A binder for this site on a Bacillaceae response regulator transcription factor has to satisfy mixed chemistry. Helices expose cysteine, leucine and methionine beside histidine, asparagine and glutamate, and nearby loops add further charges. Covering the nonpolar atoms risks stripping water from polar groups, which then need new partners.

The target sequence: MIAEESAMLNTTECLIVHMIANELPNKVIAAELNYSQRMVEYHINKISRKLNVHTRVGIIVKAYENNILHKKNATL

The starting binder, a nanobody: EVQLVESGGGLVQAGGSLRLFCAASGFSISDYSIAWLRQAPGKRREWVALISDGGTPLYADSVKDRFTISRDNAKNTVSLQMNSLKPEDTAIYFCARLGRSGFDLWGQGTQVTVSS

The predicted pose of the binder on its target:
Amino acid sequence: MIAEESAMLNTTECLIVHMIANELPNKVIAAELNYSQRMVEYHINKISRKLNVHTRVGIIVKAYENNILHKKNATL
Amino acid sequence: EVQLVESGGGLVQAGGSLRLFCAASGFSISDYSIAWLRQAPGKRREWVALISDGGTPLYADSVKDRFTISRDNAKNTVSLQMNSLKPEDTAIYFCARLGRSGFDLWGQGTQVTVSS
Repeated sequence: MIAEESAMLNTTECLIVHMIANELPNKVIAAELNYSQRMVEYHINKISRKLNVHTRVGIIVKAYENNILHKKNATL
Repeated sequence: EVQLVESGGGLVQAGGSLRLFCAASGFSISDYSIAWLRQAPGKRREWVALISDGGTPLYADSVKDRFTISRDNAKNTVSLQMNSLKPEDTAIYFCARLGRSGFDLWGQGTQVTVSS
């Protein structure tokens, strides 16, 4: 059987994804994590490569598809 | 009049357990991600756990599988169950609300001391 890792994000990367979903700009993410903005950009680029996407919107779409993020009460 | 108040801290022996509570007033936690952070003497504040407004928990690697964050929107509280405590878990623990400009509301902190 093939164990499909939906995304190989570490816990810091998952936290950054949650912060992006909370609409925080990189400057704020950096301040809250005690990172430089450059370090935040580095992590976001790494997240984008792991999720095979190119944009913040792509990150969020893929994060929902991969169960990194969950909607509160998504009723169709 | 918006505030967070932590409780449940104390002294515990290594290997023991403790449950922290974070009570919110003046706003509803149902609209926010809530986090626990901690700061040991002489160290930078570090993130411990976060629970999203959708109920998704996240944990720092150092506490994963030992700590459990949960929210009770009806009681307007968040809790942190801390098991298998180690001396390096000794710190002041803060709960914080994640707003659109970062962590914009903090409690006063509660001391957790883990003795060997």

Residues are numbered sequentially along each chain, not by an antibody scheme, and all substitutions are in the binder. Every structure and outcome here comes from computation rather than experiment.

Thr56 in the binder's CDR2 loop hydrogen-bonds to target His70. With T56V, is predicted binding tightened or loosened? Seemingly neither, so the starting design remains the running best. Valine, similar in shape but without the hydroxyl, rests against His70, which suggests that the hydrogen bond is dispensable.

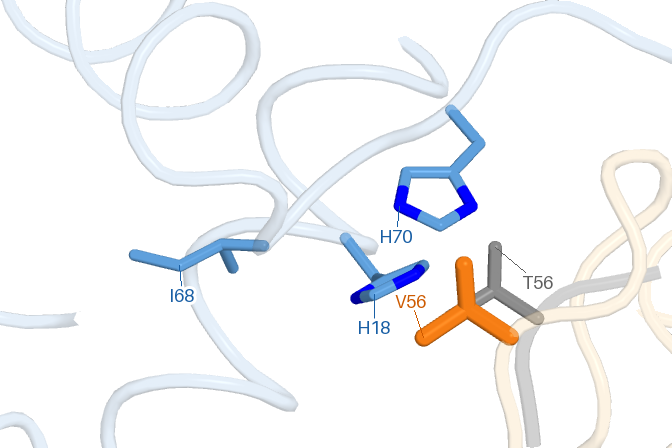
T56V beside target His18, Ile68 and His70, with the old side chain gray, the new one orange and target residues blue. These views use one predicted model apiece and draw its polar contacts as dashes; the text follows the consensus of the predictions, so the two can differ.

Ser33 in CDR1 has no steady contact, while Thr56 bonds to target His70. Is the S33Y/T56H variant a stronger or weaker binder than the running best? Stronger, as modelled, and both substitutions are carried forward. Tyr33 hydrogen-bonds to target His18 and lies against it and Asn22, while His56 meets target His70. These contacts may outweigh a lost backbone bond from binder Gly99 to target Asn22, though neither substitution can be credited alone.

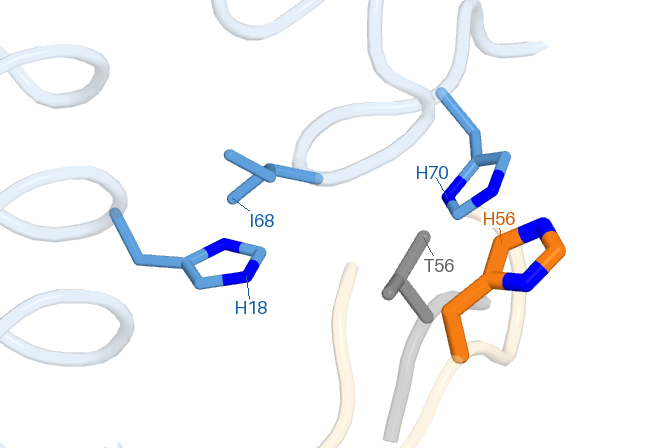
T56H beside target His18, Ile68 and His70.

Asp53 in CDR2 rests against target Lys72, and Leu98 in CDR3 against target Asn22 and Leu24. Does D53V/L98Q leave affinity intact? No, predicted affinity drops sharply. No reliable bound structure emerges. Removing a negative charge near lysine could hurt, as could making a nonpolar contact polar.

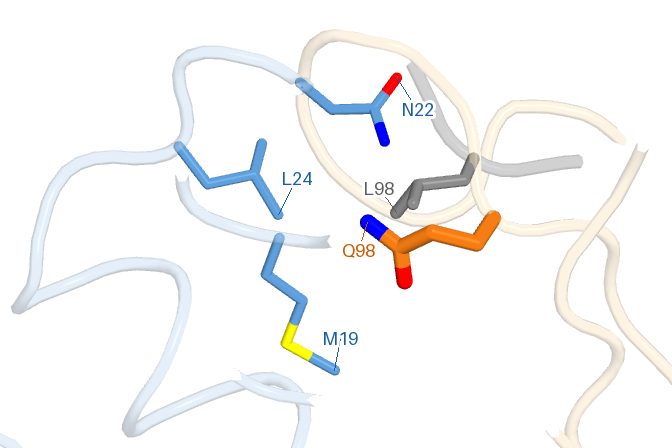
L98Q beside target Met19, Asn22 and Leu24.

Binder Tyr33 bonds to target His18 and also contacts Asn22. What's the predicted effect of Y33R on binding? Neutral, so tyrosine stays. Arginine hydrogen-bonds to both target residues, and the backbones of binder Leu98 and Gly99 gain bonds to Asn22. The cost of ordering and desolvating a long, charged side chain may cancel these gains.

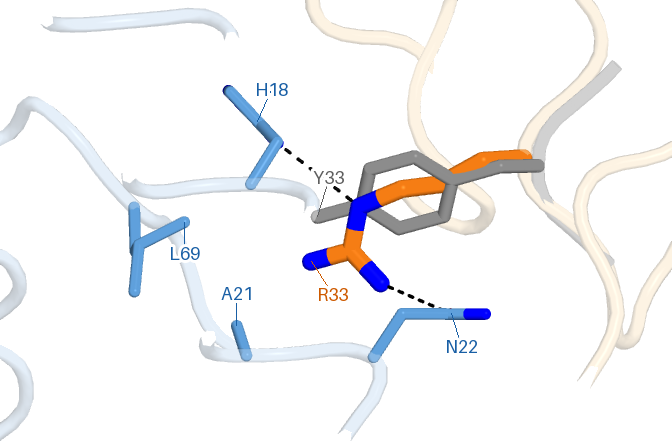
Y33R beside target His18, Ala21, Asn22 and Leu69.

Ser101 in CDR3 only grazes target Val28 and Glu32, while Tyr33 engages target His18 and Asn22. With Y33F/S101Q, is binding tightened or loosened? Loosened, the prediction suggests. Phe33 still lies against His18 but loses the hydrogen bond and the Asn22 contact, and Gln101 stays peripheral. The missing hydroxyl is a plausible cause, although glutamine may contribute.

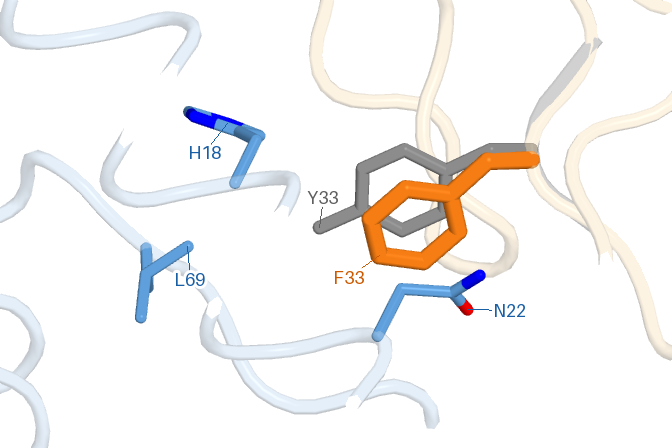
Y33F beside target His18, Asn22 and Leu69.

Leu58 in CDR2 covers target Cys14 and Leu15, and Gly102 in CDR3 skims target Leu24, Val28 and Glu32. Is the L58F/G102W variant stronger or weaker than the running best? Much weaker, by prediction. The binder cannot be placed with confidence, perhaps because one or both aromatic rings lack room.

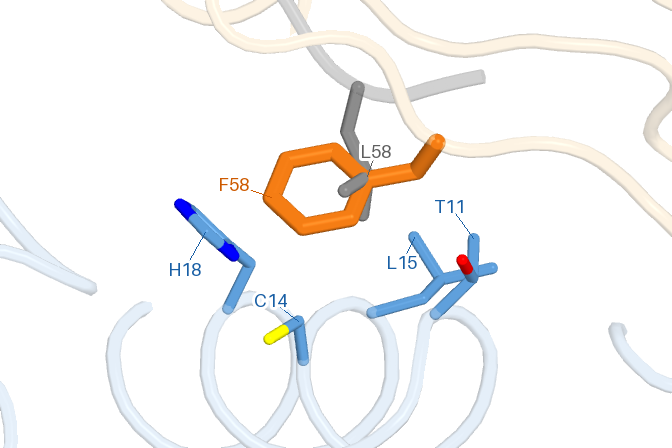
L58F beside target Thr11, Cys14, Leu15 and His18.

Does L58V, which shortens the side chain over target Cys14 and Leu15, leave affinity intact? No, computed affinity drops. Val58 touches target Cys14 and His18 but no longer Leu15. Binder His56 gains a hydrogen bond to target His70, but Tyr33 leaves target Asn22 and Arg100 loses its salt bridge to target Glu23. Valine is probably too short to span the nonpolar patch.

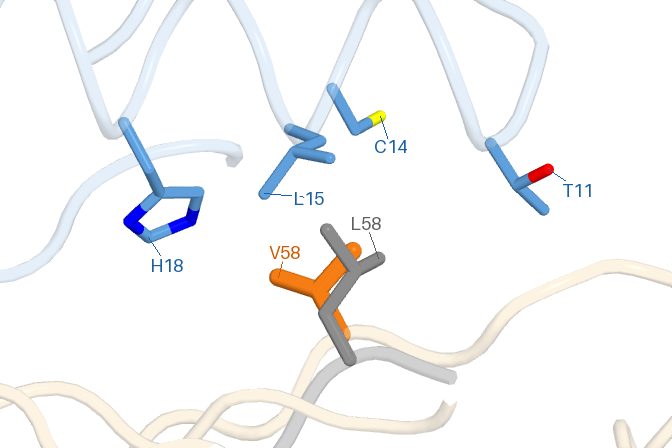
L58V beside target Thr11, Cys14, Leu15 and His18.

Ser30 in CDR1 bonds through its backbone to target Lys72, and Arg100 in CDR3 pairs with target Glu23. What's the expected effect of S30W/R100I on binding? Neutral, and neither is kept. Trp30 retains the backbone bond and leans on Lys72, while Ile100 only brushes the target around Glu23. Either the salt bridge matters little or the new packing offsets its loss.

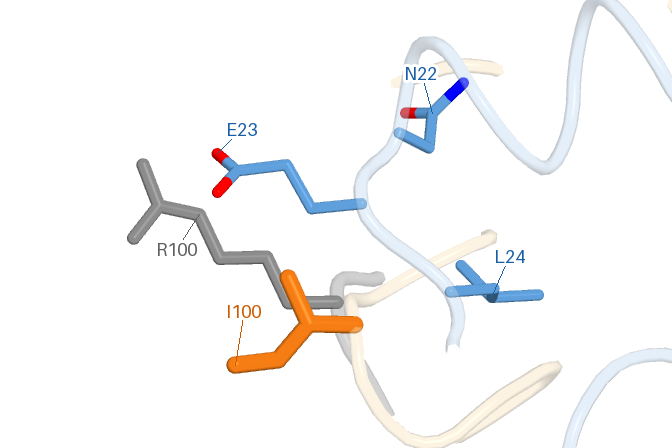
R100I beside target Asn22, Glu23 and Leu24.

Binder Leu98 sits against target Asn22 and Leu24, and its neighbour Gly99 just reaches Leu24. With L98N/G99F, is predicted binding tightened or loosened? Greatly loosened. There is no dependable pose to inspect, but asparagine gives up nonpolar surface, and phenylalanine may crowd the loop.

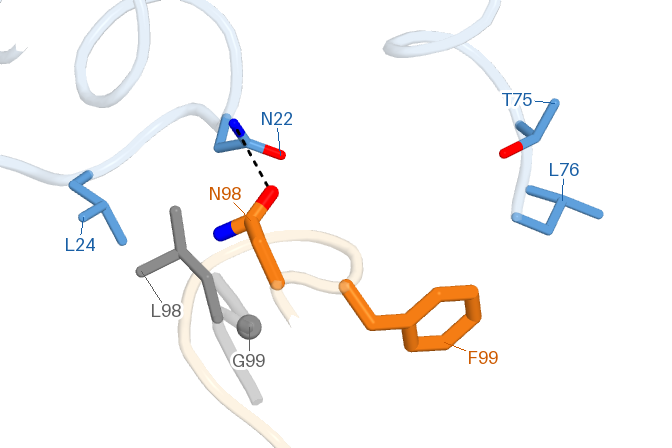
L98N/G99F beside target Asn22, Leu24, Thr75 and Leu76.

Binder Tyr33 contacts target His18 and Asn22, whereas Asp104 in CDR3 has no steady partner. Is the Y33T/D104E variant stronger or weaker than the running best? Stronger, as computed, and it becomes the running best. Thr33 only grazes Asn22, and Glu104 makes no steady contact. Elsewhere, binder Leu98 gains packing with target Met19, and Arg100 with target Glu23. A smaller residue at 33 might let CDR3 settle closer, but the substituted residues' own contacts do not explain the gain.

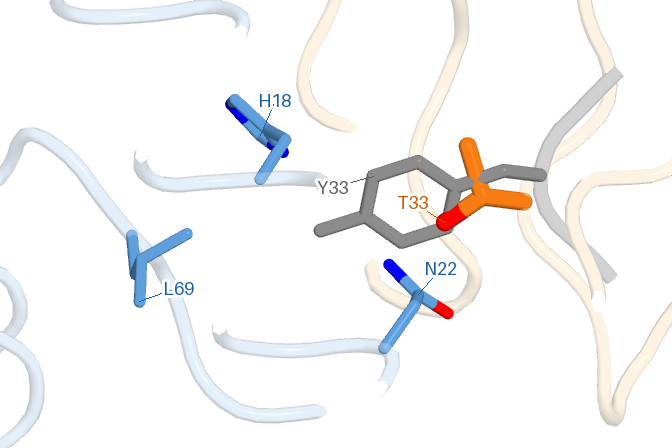
Y33T beside target His18, Asn22 and Leu69.

In CDR2, Ser52 lightly touches target His18 and His56 rests on target His70. Does S52L/H56N leave affinity intact? No, modelled affinity falls steeply. The binder shifts, bringing Leu52 onto target Thr11 and Leu15 and leaving Asn56 barely at Thr11. Despite other new packing, binder Ser30 and Asp31 lose their hydrogen bond and salt bridge to target Lys72. Leucine may not fit the earlier arrangement.

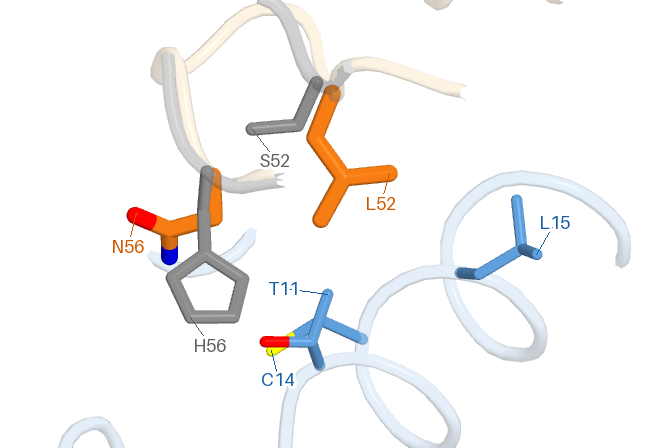
S52L/H56N near target Thr11, Cys14 and Leu15, with the old binder laid onto the new pose.

Binder Leu58 covers target Cys14 and Leu15, and Leu98 now meets target Met19, Asn22 and Leu24. What's the predicted effect of L58I/L98H on binding? Strongly negative. No trustworthy complex results. Isoleucine branches nearer the backbone and histidine is flat and polar, so either could spoil a fit suited to leucine.

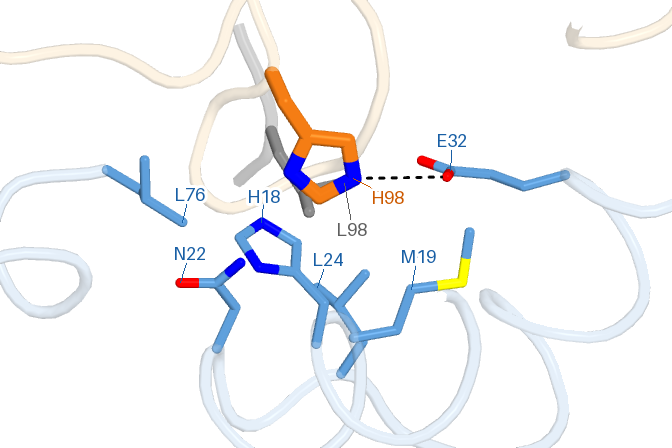
L98H amid target residues including Met19, Asn22 and Leu24.

Gly99 in CDR3 makes only glancing contact with target Asn22 and Leu24. With G99T, is binding tightened or loosened? Tightened, by the look of the prediction, and threonine is carried forward. Its contacts remain slight, while binder Leu98 loses target Met19 and Arg100 loses its salt bridge to target Glu23. The contacts do not account for the gain; threonine may instead restrain a flexible loop.

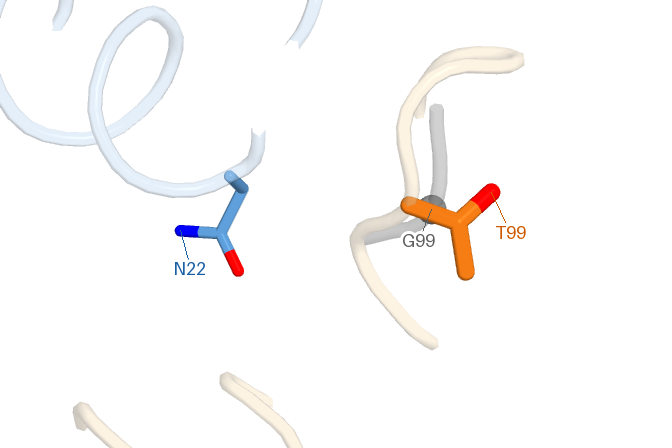
G99T beside target Asn22.

Binder Gly102 lies just within reach of target Leu24, Val28 and Glu32. Is the G102K variant stronger or weaker than the running best? Far weaker, as predicted. Although lysine could in principle pair with Glu32, no convincing pose is found. This lone substitution suggests that the position needs glycine's small size or backbone freedom.

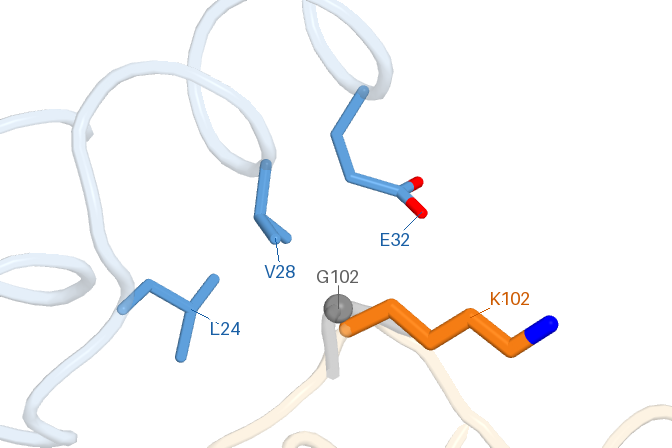
G102K beside target Leu24, Val28 and Glu32.

In CDR3, Ser101 skims target Val28 and Glu32, while Phe103 presses against target Met19 and Glu32 and bonds to the latter through its backbone. Does S101E/F103D leave affinity intact? No, expected affinity drops heavily. The binding geometry is uncertain, but likely penalties are the lost aromatic packing and two new negative charges near Glu32.

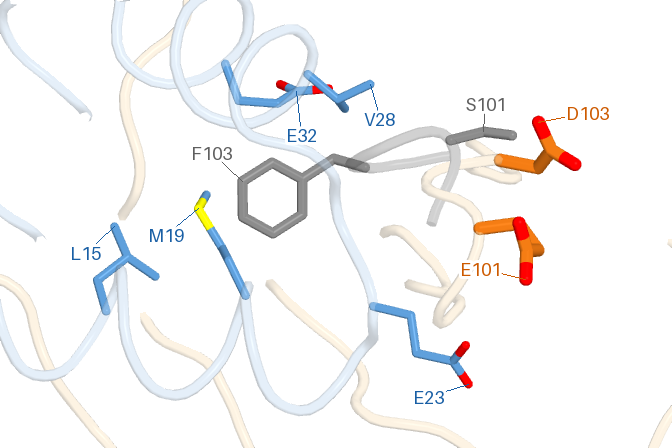
S101E/F103D laid onto the earlier design's pose, near target Met19, Val28 and Glu32.

Binder Leu58 spans target Cys14 and Leu15, and Gly102 brushes target Leu24, Val28 and Glu32. What's the computed effect of L58G/G102V on binding? Strongly negative. No reliable placement emerges. One substitution removes a packing side chain and the other adds branching where room may be scarce, so both are suspects.

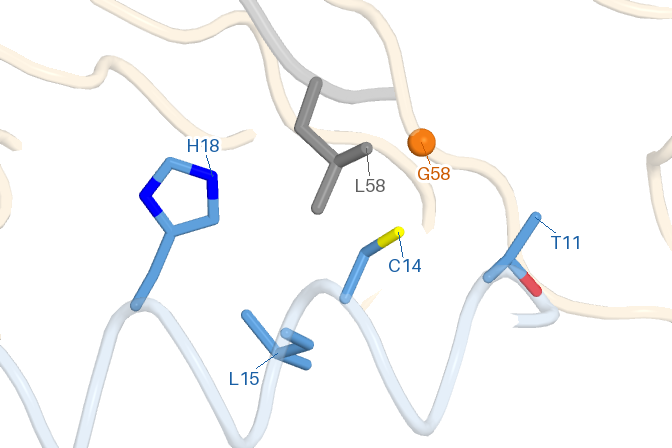
L58G beside target Thr11, Cys14, Leu15 and His18.

Tyr59 in CDR2 hardly reaches target Thr11, and Arg100 lies against target Glu23. With Y59F/R100F, is predicted binding tightened or loosened? Seemingly neither, so the running best stands. Phe59 remains marginal, while Phe100 keeps the Glu23 contact and adds a backbone-to-backbone hydrogen bond with target Asn22. Position 100 appears not to require a positive charge.

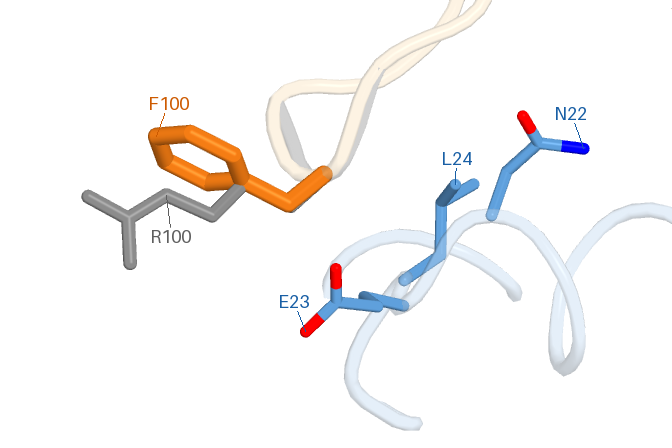
R100F beside target Asn22, Glu23 and Leu24.

In the running best, Thr33 now hydrogen-bonds to target Asn22, and His56 rests on target His70. Is the T33S/H56I variant a stronger or weaker binder? Weaker, as modelled. Ser33 only grazes Asn22, Ile56 still meets His70, and binder Ser30 loses its backbone bond to target Lys72. The lost hydrogen bonds may explain the decline, though the substitutions cannot be separated.

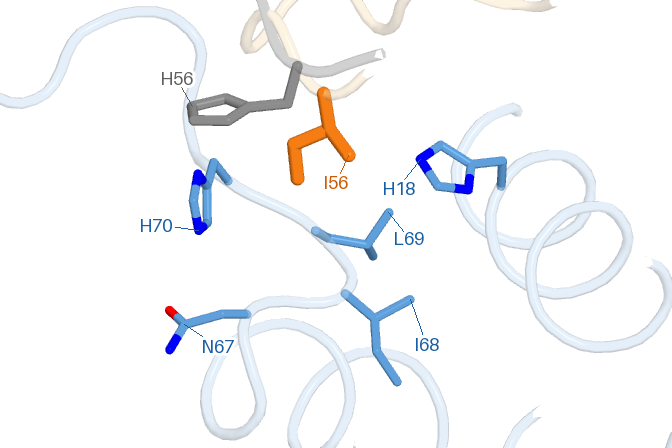
H56I amid target residues including His18, Ile68 and His70.

Binder Leu58 contacts target Cys14 and Leu15, and Arg100 contacts target Glu23. Does L58W/R100H leave affinity intact? No, predicted affinity drops a long way. Trp58 keeps Cys14 but trades Leu15 for target Ile68, while His100 stays against Glu23. New framework contacts, including a salt bridge from Arg45 to target Glu32, do not compensate. Since position 100 accepts other residues, the bulky tryptophan is the likelier cause.

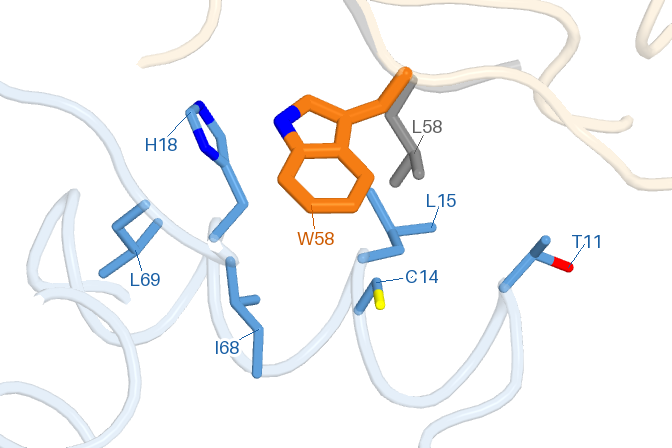
L58W amid target residues including Cys14, Leu15 and Ile68.

The overall best design carries S33T/T56H/G99T/D104E relative to the start. It is predicted to bind far better than the starting nanobody, with a confidently modelled interface.

Its sequence: EVQLVESGGGLVQAGGSLRLFCAASGFSISDYTIAWLRQAPGKRREWVALISDGGHPLYADSVKDRFTISRDNAKNTVSLQMNSLKPEDTAIYFCARLTRSGFELWGQGTQVTVSS

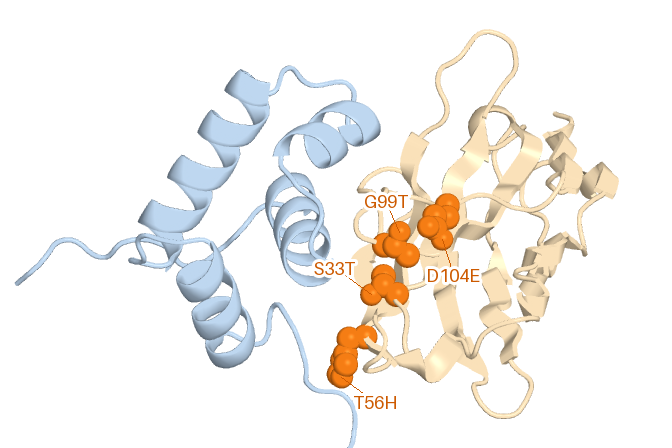
The whole final complex, with the target pale blue, the binder pale orange and side chains that differ from the start as orange spheres.

The predictions favor a binder that covers the target's nonpolar patches with closely fitted side chains. Leu58 covers target Cys14 and Leu15, Leu98 meets target Asn22 and Leu24, and Phe103 lies on target Met19 and Glu32. Every variant replacing one of these fares worse, although only L58V tests such a substitution alone. Framework Trp47, never varied, adds packing on target Thr11 and Leu15.

Around that core, the favored design is polar. Thr33 bonds to target Asn22, His56 lies against target His70, Asp61 bonds to target Thr11, and Asp31 and the Ser30 backbone hold target Lys72. In CDR3, the predictions prefer threonine to glycine at 99 and glycine to anything tried at 102, while 100 seems tolerant. They argue against resizing Leu58, making 98 polar, adding bulk at 102 or perhaps 52, and placing acidic side chains opposite target Glu32.